Fitting a helical minibinder to a DUF4826 family protein

A protein surface that mixes hydrocarbon with charge poses a double problem. Its nonpolar patches favor close cover, while any charged group buried along the way loses its water and needs another partner. The site considered here, on a DUF4826 family protein from Gammaproteobacteria, is of this kind, with leucine, methionine and phenylalanine lying among aspartate, lysine and arginine. The binder is a helical miniprotein of 91 residues. All structures and outcomes come from a prediction model's assessment of the interface, and none from an assay.

Target sequence: MNSEVNVQNVKIRDPKIDDNREWIMKEKANLMKYCKNKDLGADKLLDEKYAGLAPFFALWAVENRSERKKYWVITGDLPNDHLPYDVANHPRDALKHFSMVWQMKAEKLQVKLENKELSIGTPEQQETMIALLRDRAENIYSLAAEDAIWQEN

Starting binder: EDLWEELKDLLEELAAQTPENREFVRQVMKFLRDHASSDSPENYIIIFFILQWLRRRLRASEDDDDDDRPFRYNDFLNDMFDDLDDDDDDD

Backbone model:
């Protein structure tokens, strides 16, 4: 992993937050766990593609150099997920793609819930989690759609 | 201004539930002190974003607010994602 990431792709003024660095380091551990669990083989972090908003989420681009495969990975106070790198050229667009994928997953999960095909949790828990997924999808899309946050000046 | 009071009430309720929620709230409050003010147009966008985020997190926590149980809605959703990915993943 590279030594330090550029955490300021989202244009929010950050005067000096040591706690943000600590959060990001903890979130890197979550990223590594996710990549291992999904067997992505990721061994390089593309620092210039990082976009995050501590403590809500971090969006990462990672590479499996031996397989020459790259992924977008999202971690934080939301479901962890990944997508092929080719879906987006910029973390802003990657967020939009995660949002669209999560909306589709929520629809599929809703059908499974109505058909009683979900095996984990109670129906009430399942309904709450599907609603959470939809809200998280809307939250990250709204953030990605806001031009004022993504200006590089 | 009434938005700020609602936000504060949500943060207090979240922090009372678990140590994990208390730490999350601490980080949200630090973010707000550093990035949000009432004078900037970006601030109402950020405050509204945070309100929506917190309301859903609070509801998810209430369904399983057992101090002995570190329920992580992420793990629940990730398991649900794994089930769906198995259906679509051979492409």
């Amino acid at each position: 992993m590279n030594s330090e990431v550029n955490v300021q792709n989202v244009k929010i003024r950050d005067p000096k937050i040591d706690d943000n660095r600590e959060w990001i380091m903890k979130e890197k551990a979550n990223l590594m766990k996710y990549c291992k669990n999904k067997d992505l083989g990721a061994d390089k972090l593309l620092d210039e593609k990082y976009a995050g908003l501590a403590p809500f989420f971090a969006l990462w681009a990672v590479e499996n150099r031996s397989e020459r495969k790259k992924y977008w990975v999202i971690t934080g106070d939301l479901p962890n997920d990944h997508l092929p790198y080719d879906v987006a050229n910029h973390p802003r667009d990657a967020l939009k793609h995660f949002s669209m994928v999560w909306q589709m997953k929520a629809e599929k999960l809703q059908v499974k819930l109505e058909n009683k095909e979900l095996s984990i949790g109670t129906p009430e828990q399942q309904e709450t989690m599907i609603a959470l997924l939809r809200d998280r999808a809307e939250n990250i899309y709204s953030l990605a759609a806001e031009d004022a946050i993504w200006q590089e000046n | 201004e009434d938005l700020w009071e609602e936000l504060k009430d949500l943060l207090e309720e979240l922090a009372a539930q678990t140590p994990e929620n208390r730490e999350f709230v601490r980080q949200v409050m630090k973010f707000l002190r550093d990035h949000a003010s009432s004078d900037s147009p970006e601030n109402y966008i950020i405050i509204f974003f945070i309100l929506q985020w917190l309301r859903r997190r609070l509801r998810a926590s209430e369904d399983d607010d057992d101090d002995d149980r570190p329920f992580r809605y992420n793990d629940f959703l990730n398991d649900m994602f794994d089930d769906l990915d198995d259906d679509d993943d051979d492409d």

At the start, the binder's second and third helices surround target Pro55 and Phe56, the third continues past target Asp77 and Leu132, and the fourth lies over target Pro79, Leu109 and Met129. Every mutation is in the binder, and each variant is built on and compared with the incumbent, the best design so far.

Asp64Met is predicted to bind better than the starting design. The aspartate, on the third helix, only grazes target Gln125, whereas methionine lies against both Gln125 and Met129. A flexible, nonpolar chain plausibly covers this surface better than a short carboxylate that prefers water. Although binder Phe71 loses its hold on target Met129, the variant becomes the incumbent.

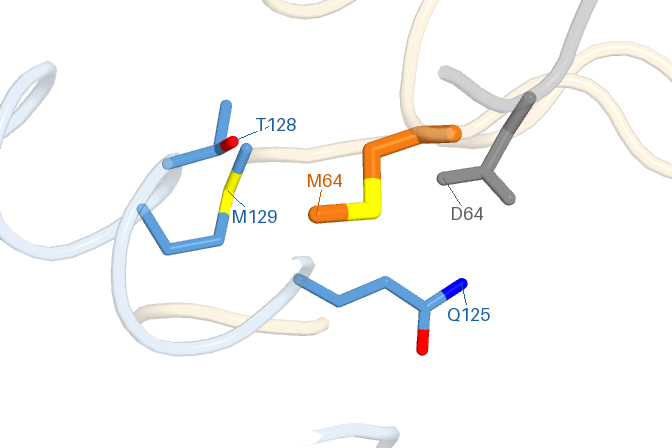
Asp64Met beside target Gln125, Thr128 and Met129, with the old side chain gray, the new one orange and the target's residues blue. These views use one predicted model apiece and draw its polar contacts as dashes; the discussion ignores those that don't recur across predictions.

Asp83Gln scores about level with the incumbent. On the fourth helix, the aspartate hardly reaches target Ser119 and Ile120. Glutamine touches target Leu118 and hydrogen bonds to Ser119, including its backbone. Such bonds may do little more than replace bonds to water, and the mutation is set aside.

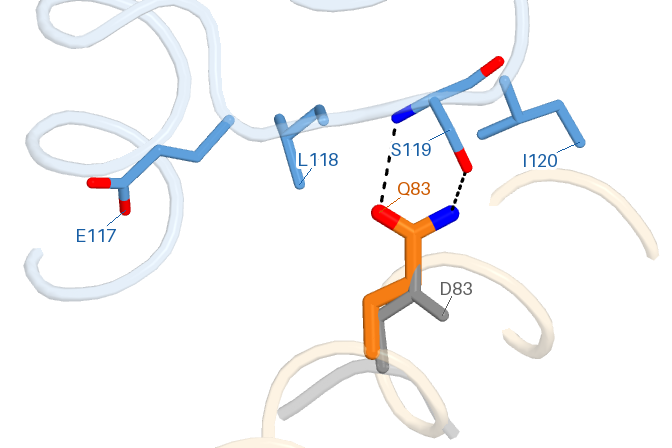
Asp83Gln with target Glu117, Leu118, Ser119 and Ile120.

Arg57Tyr/Met80Leu/Leu84Ala is predicted to bind worse. On the third helix, tyrosine stays against target Asp77 but cannot reproduce the arginine's salt bridge. On the fourth, Leu80 trades target Ile130 for Leu118, Ile120 and Met129, while Ala84 keeps nonpolar contact with target Leu109 but no longer covers Lys105, Lys108 and Lys112. Either the lost charge pair or the lost cover could matter, and the variant does not separate them.

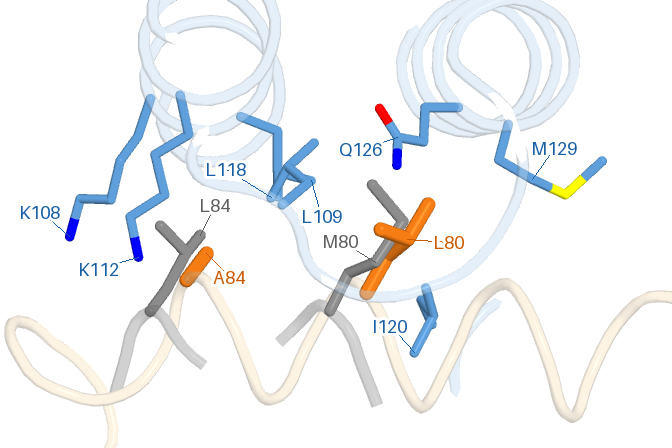
Met80Leu and Leu84Ala among target Lys108, Leu109, Lys112, Leu118, Ile120 and Met129.

With Phe24Tyr, predicted binding is essentially unchanged. The phenylalanine, on the second helix, rests against target Pro55, Phe56 and Asp77. Tyrosine adds a hydrogen bond to Asp77 but gives up Phe56, so gain and loss may cancel. The incumbent keeps phenylalanine.

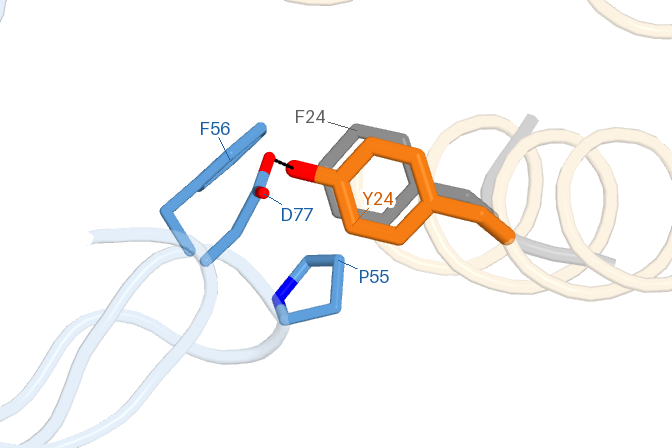
Phe24Tyr against target Pro55, Phe56 and Asp77.

Val28Trp scores far below the incumbent. Valine, a turn further along, touches target Phe56, and tryptophan reaches Pro55 as well. However, binder Phe31 and Phe49 both lose contact with Phe56. The large indole probably crowds a cluster that already fits, displacing its neighbors from the ring they share.

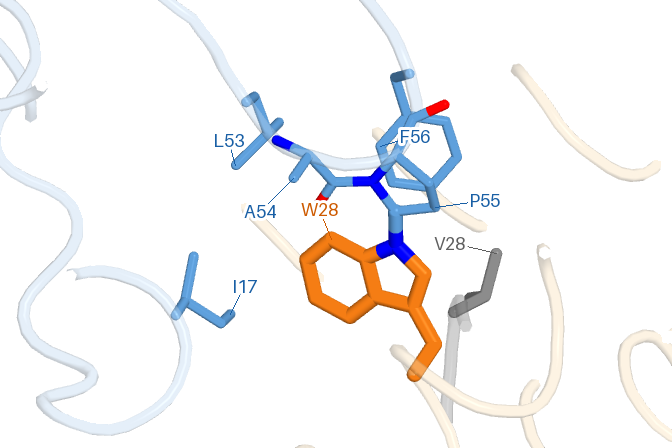
Val28Trp near target Leu53, Ala54, Pro55 and Phe56.

His35Asn makes no appreciable difference to predicted binding. Histidine, also on the second helix, touches target Val10 and hydrogen bonds to Arg13, while asparagine meets Asn6 instead. These contacts near the target's amino terminus appear to contribute little, and histidine stays.

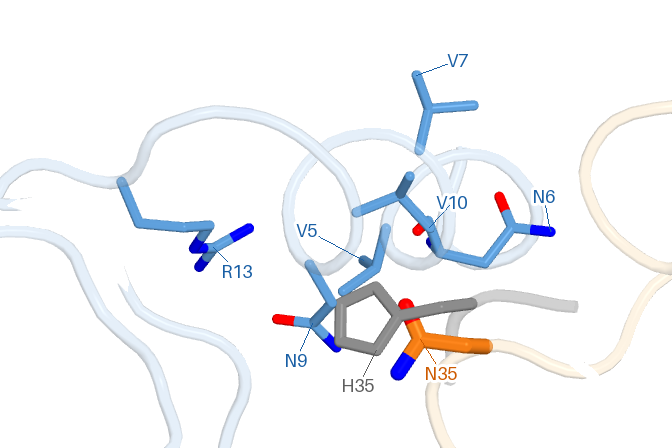
His35Asn near target Asn6, Val10 and Arg13.

For Glu42Arg/Arg56Glu/Arg57Tyr, all on the third helix, the prediction is worse binding. Residue 42 merely shifts from target Ala148 to Ile149. Arg56 had lain along target Ala131 and Leu132 and paired with Asp135; glutamate puts like charge beside that aspartate, although it finds target Arg136 and Asn139 as partners. Tyr57 loses target Asp77 altogether. Removing both arginines from their acidic partners is a likely cause, though no mutation is tested alone.

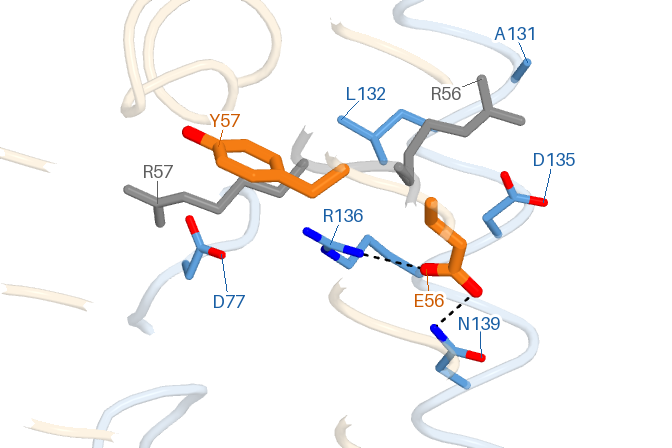
Arg56Glu and Arg57Tyr with target Asp77, Leu132, Asp135, Arg136 and Asn139.

Ala60Val scores above the incumbent. Alanine, on the third helix, falls just short of firm contact with target Thr128, Met129 and Leu132, and valine settles against them. Its extra methyl groups appear to fill a small nonpolar gap without bringing in any polar atom that needs a partner. The new incumbent carries Val60 and Met64.

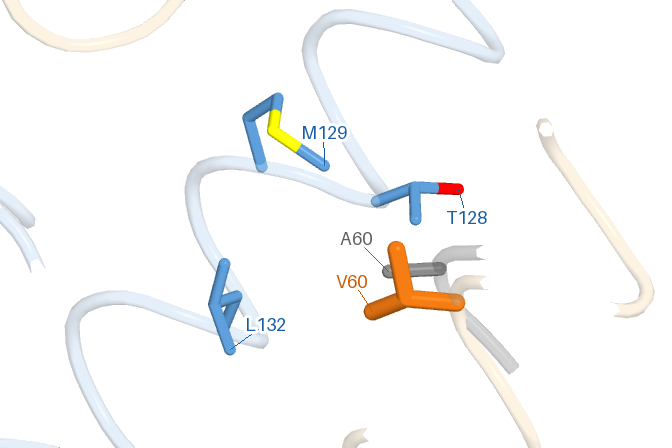
Ala60Val facing target Thr128, Met129 and Leu132.

Asp34Glu leaves predicted binding about where it was. The aspartate, on the second helix, has no consistent target partner, and the longer glutamate comes near the like charge of target Asp19. Water probably screens the repulsion at this edge of the interface. The mutation is not kept.

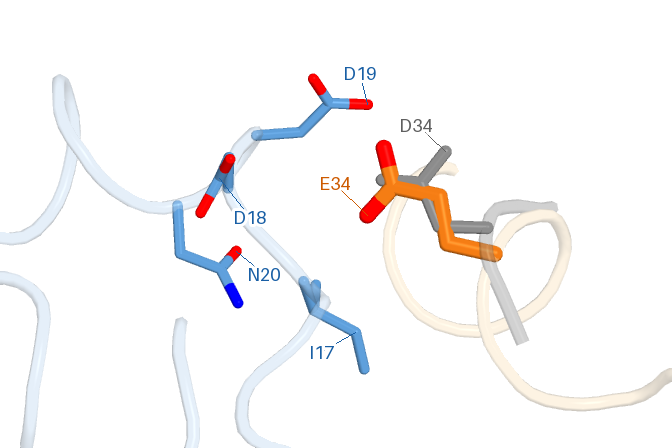
Asp34Glu near target Ile17, Asp18, Asp19 and Asn20.

Arg57His/Tyr73Phe/Leu84Met is predicted to bind worse than the incumbent. Histidine offers target Asp77 a hydrogen bond in place of a salt bridge. Phe73, on the fourth helix, retains the ring contacts with target Asp77, Met129 and Leu132, but without a hydroxyl it loses the hydrogen bonds to Asp77 and the backbone there and at Leu78. Met84 lets go of target Lys112. Poorer polar support for Asp77 is a reasonable explanation, although the individual effects are unresolved.

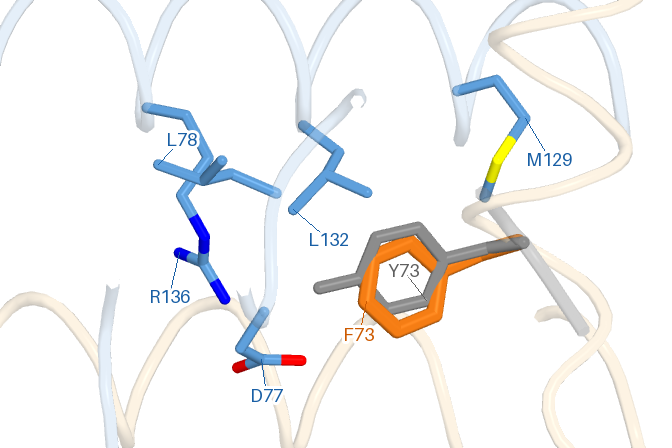
Tyr73Phe with target Asp77, Leu78, Met129, Leu132 and Arg136.

Asp63Glu scores much the same as the incumbent. The longer side chain turns a glancing contact between the third helix and target Thr128 into a hydrogen bond, while binder Asn74 loses one to the backbone of target Gly76. The exchange brings no evident benefit, and aspartate remains.

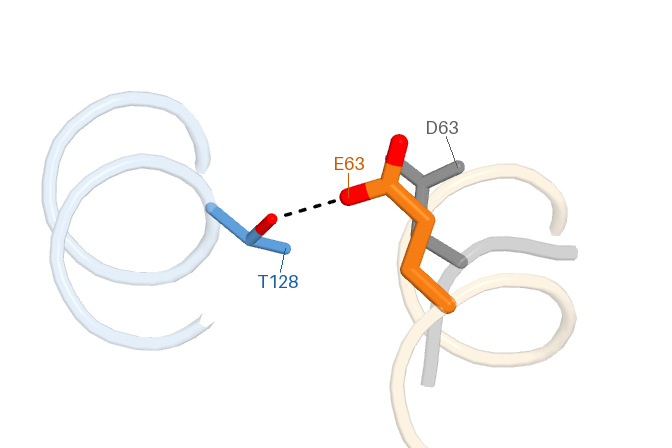
Asp63Glu beside target Thr128.

Asp34Lys is also neutral in the prediction. Where aspartate has no steady partner, lysine only brushes target Asn20 and forms no salt bridge with the nearby acids. Reversing a charge apparently achieves little when it stays out in solvent, and the incumbent stands.

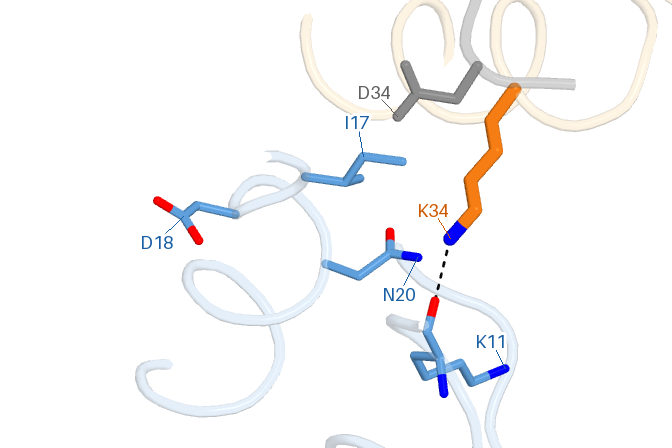
Asp34Lys near target Lys11, Ile17, Asp18 and Asn20.

Phe81Met/Asp83Gln/Leu84Val, all on the fourth helix, is predicted to bind better. Methionine keeps the phenylalanine's contacts with target Pro79 and Leu133 but releases Lys105 and Leu109. Gln83 hydrogen bonds to target Ser119, as the aspartate does in this incumbent, and adds Leu118. Valine preserves the leucine's contacts with target Leu109 and with Lys105, Lys108 and Lys112, whose long stems offer nonpolar surface. Nearby, binder Leu77 regains target Leu133 and binder Asn74 bonds to target Asp77.

Slimmer side chains may let the helix seat more comfortably. Asp83Gln alone was neutral in an earlier background, which points toward the other mutations without establishing either as the cause. All three pass into the incumbent.

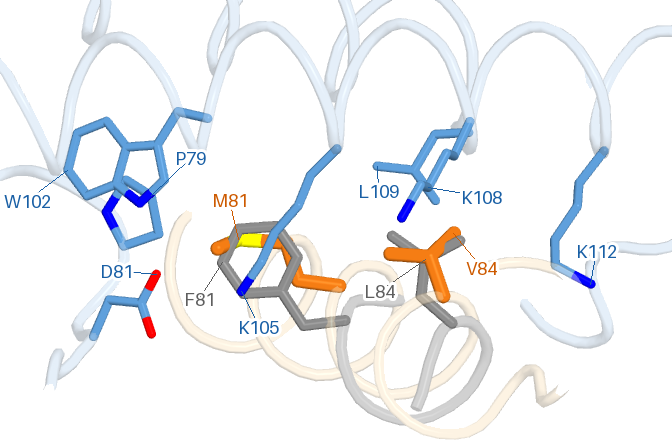
Phe81Met and Leu84Val among target Pro79, Trp102, Lys105, Lys108, Leu109 and Lys112.

Phe24Lys/Arg57Lys/Met64His is predicted to bind far worse. Lys24 reaches target Pro55 and hydrogen bonds to its backbone, but abandons Phe56 and Asp77. Lys57 keeps the salt bridge to Asp77, while His64 loses the methionine's contacts with target Gln125, Thr128 and Met129. Binder Arg56 also loses its salt bridge to target Asp135. Stripping nonpolar cover from two separate patches could explain the large drop, though the blame cannot be apportioned.

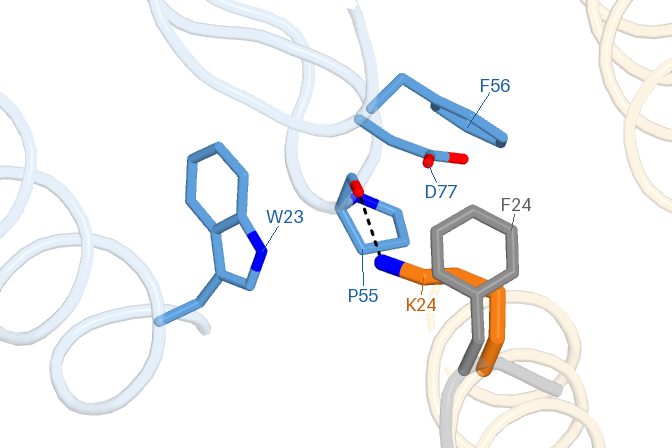
Phe24Lys with target Trp23, Pro55, Phe56 and Asp77.

Asp34Glu, now made in the newer incumbent, again scores about level. This time it is the aspartate that lies near target Asp19, and glutamate that avoids it, skimming Asn20. Since neither creating nor relieving this like-charge approach matters much, the position seems peripheral. Aspartate is retained.

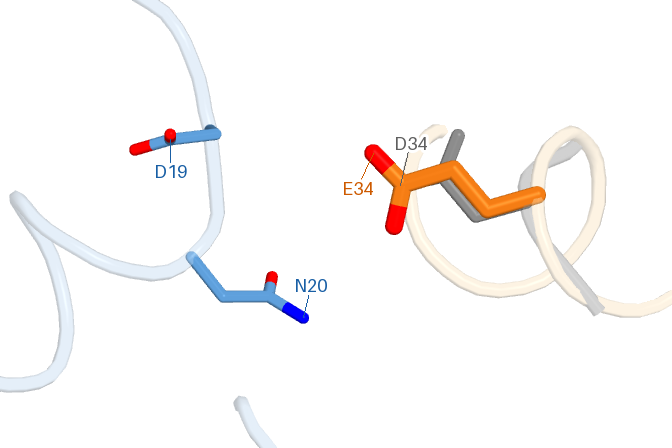
Asp34Glu beside target Asp19 and Asn20.

Asn78Glu has little effect on predicted binding. From the fourth helix, both side chains touch target Pro79 and Asn80, and a hydrogen bond to the Asn80 backbone persists. The added charge seems to be tolerated without finding a use, so the incumbent is unchanged.

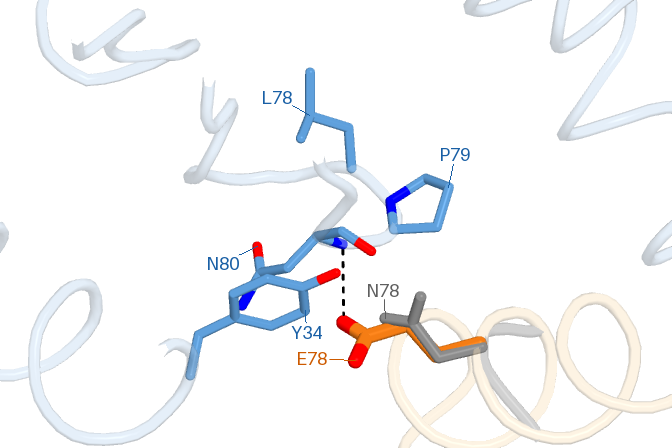
Asn78Glu with target Tyr34, Leu78, Pro79 and Asn80.

Val60His scores far below the incumbent. Valine sits against target Thr128 and Leu132, but histidine leaves both and touches only Met129. Further up the helix, binder Glu42 loses target Ala148 and Ile149, and binder Phe49 loses target Phe57. A gap that alanine underfills and valine suits is probably too tight and too nonpolar for an imidazole, which may nudge the whole helix.

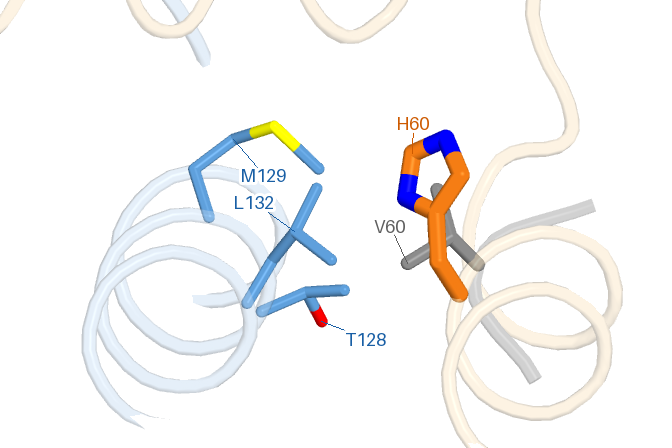
Val60His facing target Thr128, Met129 and Leu132.

Asp34Met/Trp53Phe/Asp87Glu is predicted to bind worse. Met34 touches target Asp19, and Glu87, in the binder's tail, maintains the salt bridge to target Lys112. At the center of the third helix, Phe53 preserves the tryptophan's contacts with target Phe56, Asp77, Leu78, Arg136 and Asn139, but lacks the indole NH that can donate a hydrogen bond to Asp77. That bond disappears, as does the one from binder Asn74. Trp53Phe is therefore the likeliest contributor, although it is not isolated, and the variant is dropped.

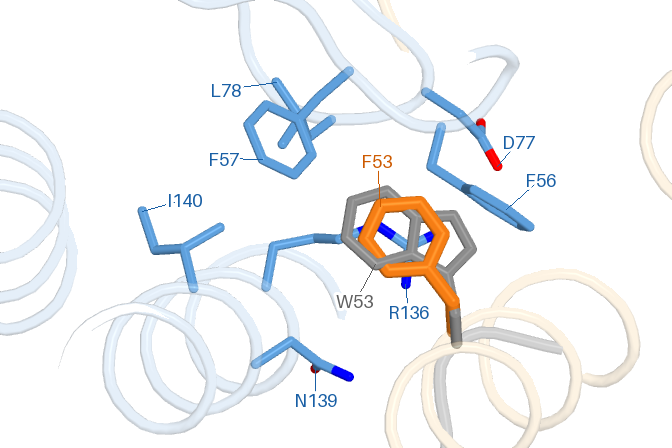
Trp53Phe among target Phe56, Asp77, Leu78, Arg136 and Asn139.

The best design overall is Ala60Val/Asp64Met/Phe81Met/Asp83Gln/Leu84Val. It is predicted to bind far better than the starting design, and its interface is modelled with confidence.

Final binder: EDLWEELKDLLEELAAQTPENREFVRQVMKFLRDHASSDSPENYIIIFFILQWLRRRLRVSEDMDDDDRPFRYNDFLNDMMDQVDDDDDDD

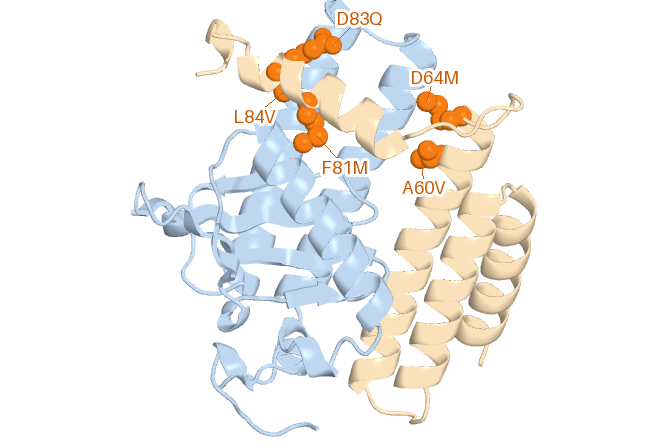
The whole final complex, with the target pale blue, the binder pale orange and the side chains that differ from the start as orange spheres.

The predictions favor nonpolar side chains sized to the space available. The clearest evidence concerns the target surface from Gln125 to Leu132, which takes a compact valine at binder position 60 and a flexible methionine at 64. Around target Pro55 and Phe56, they favor keeping an aromatic ring at binder position 24 and a small side chain at 28, alongside Phe49 and Trp53. On the fourth helix, binder Phe76, Leu77 and Met80 cover the region of target Ile120 and Met129, and Met81, Gln83 and Val84 are favored as a set.

Among the polar groups, the predictions favor keeping partners for the target's central acids: binder Trp53 and Arg57 for Asp77, and binder Arg56 for Asp135, with Tyr73 also worth preserving. This evidence is less direct, because it comes from combined mutations. Changes at binder positions 34, 35, 63 and 78 bring little, even when they add a hydrogen bond. What the modelled site disfavors is excess bulk at binder position 28, a polar ring at 60 and, probably, any exchange that uncovers its nonpolar patches or takes partners away from those acids.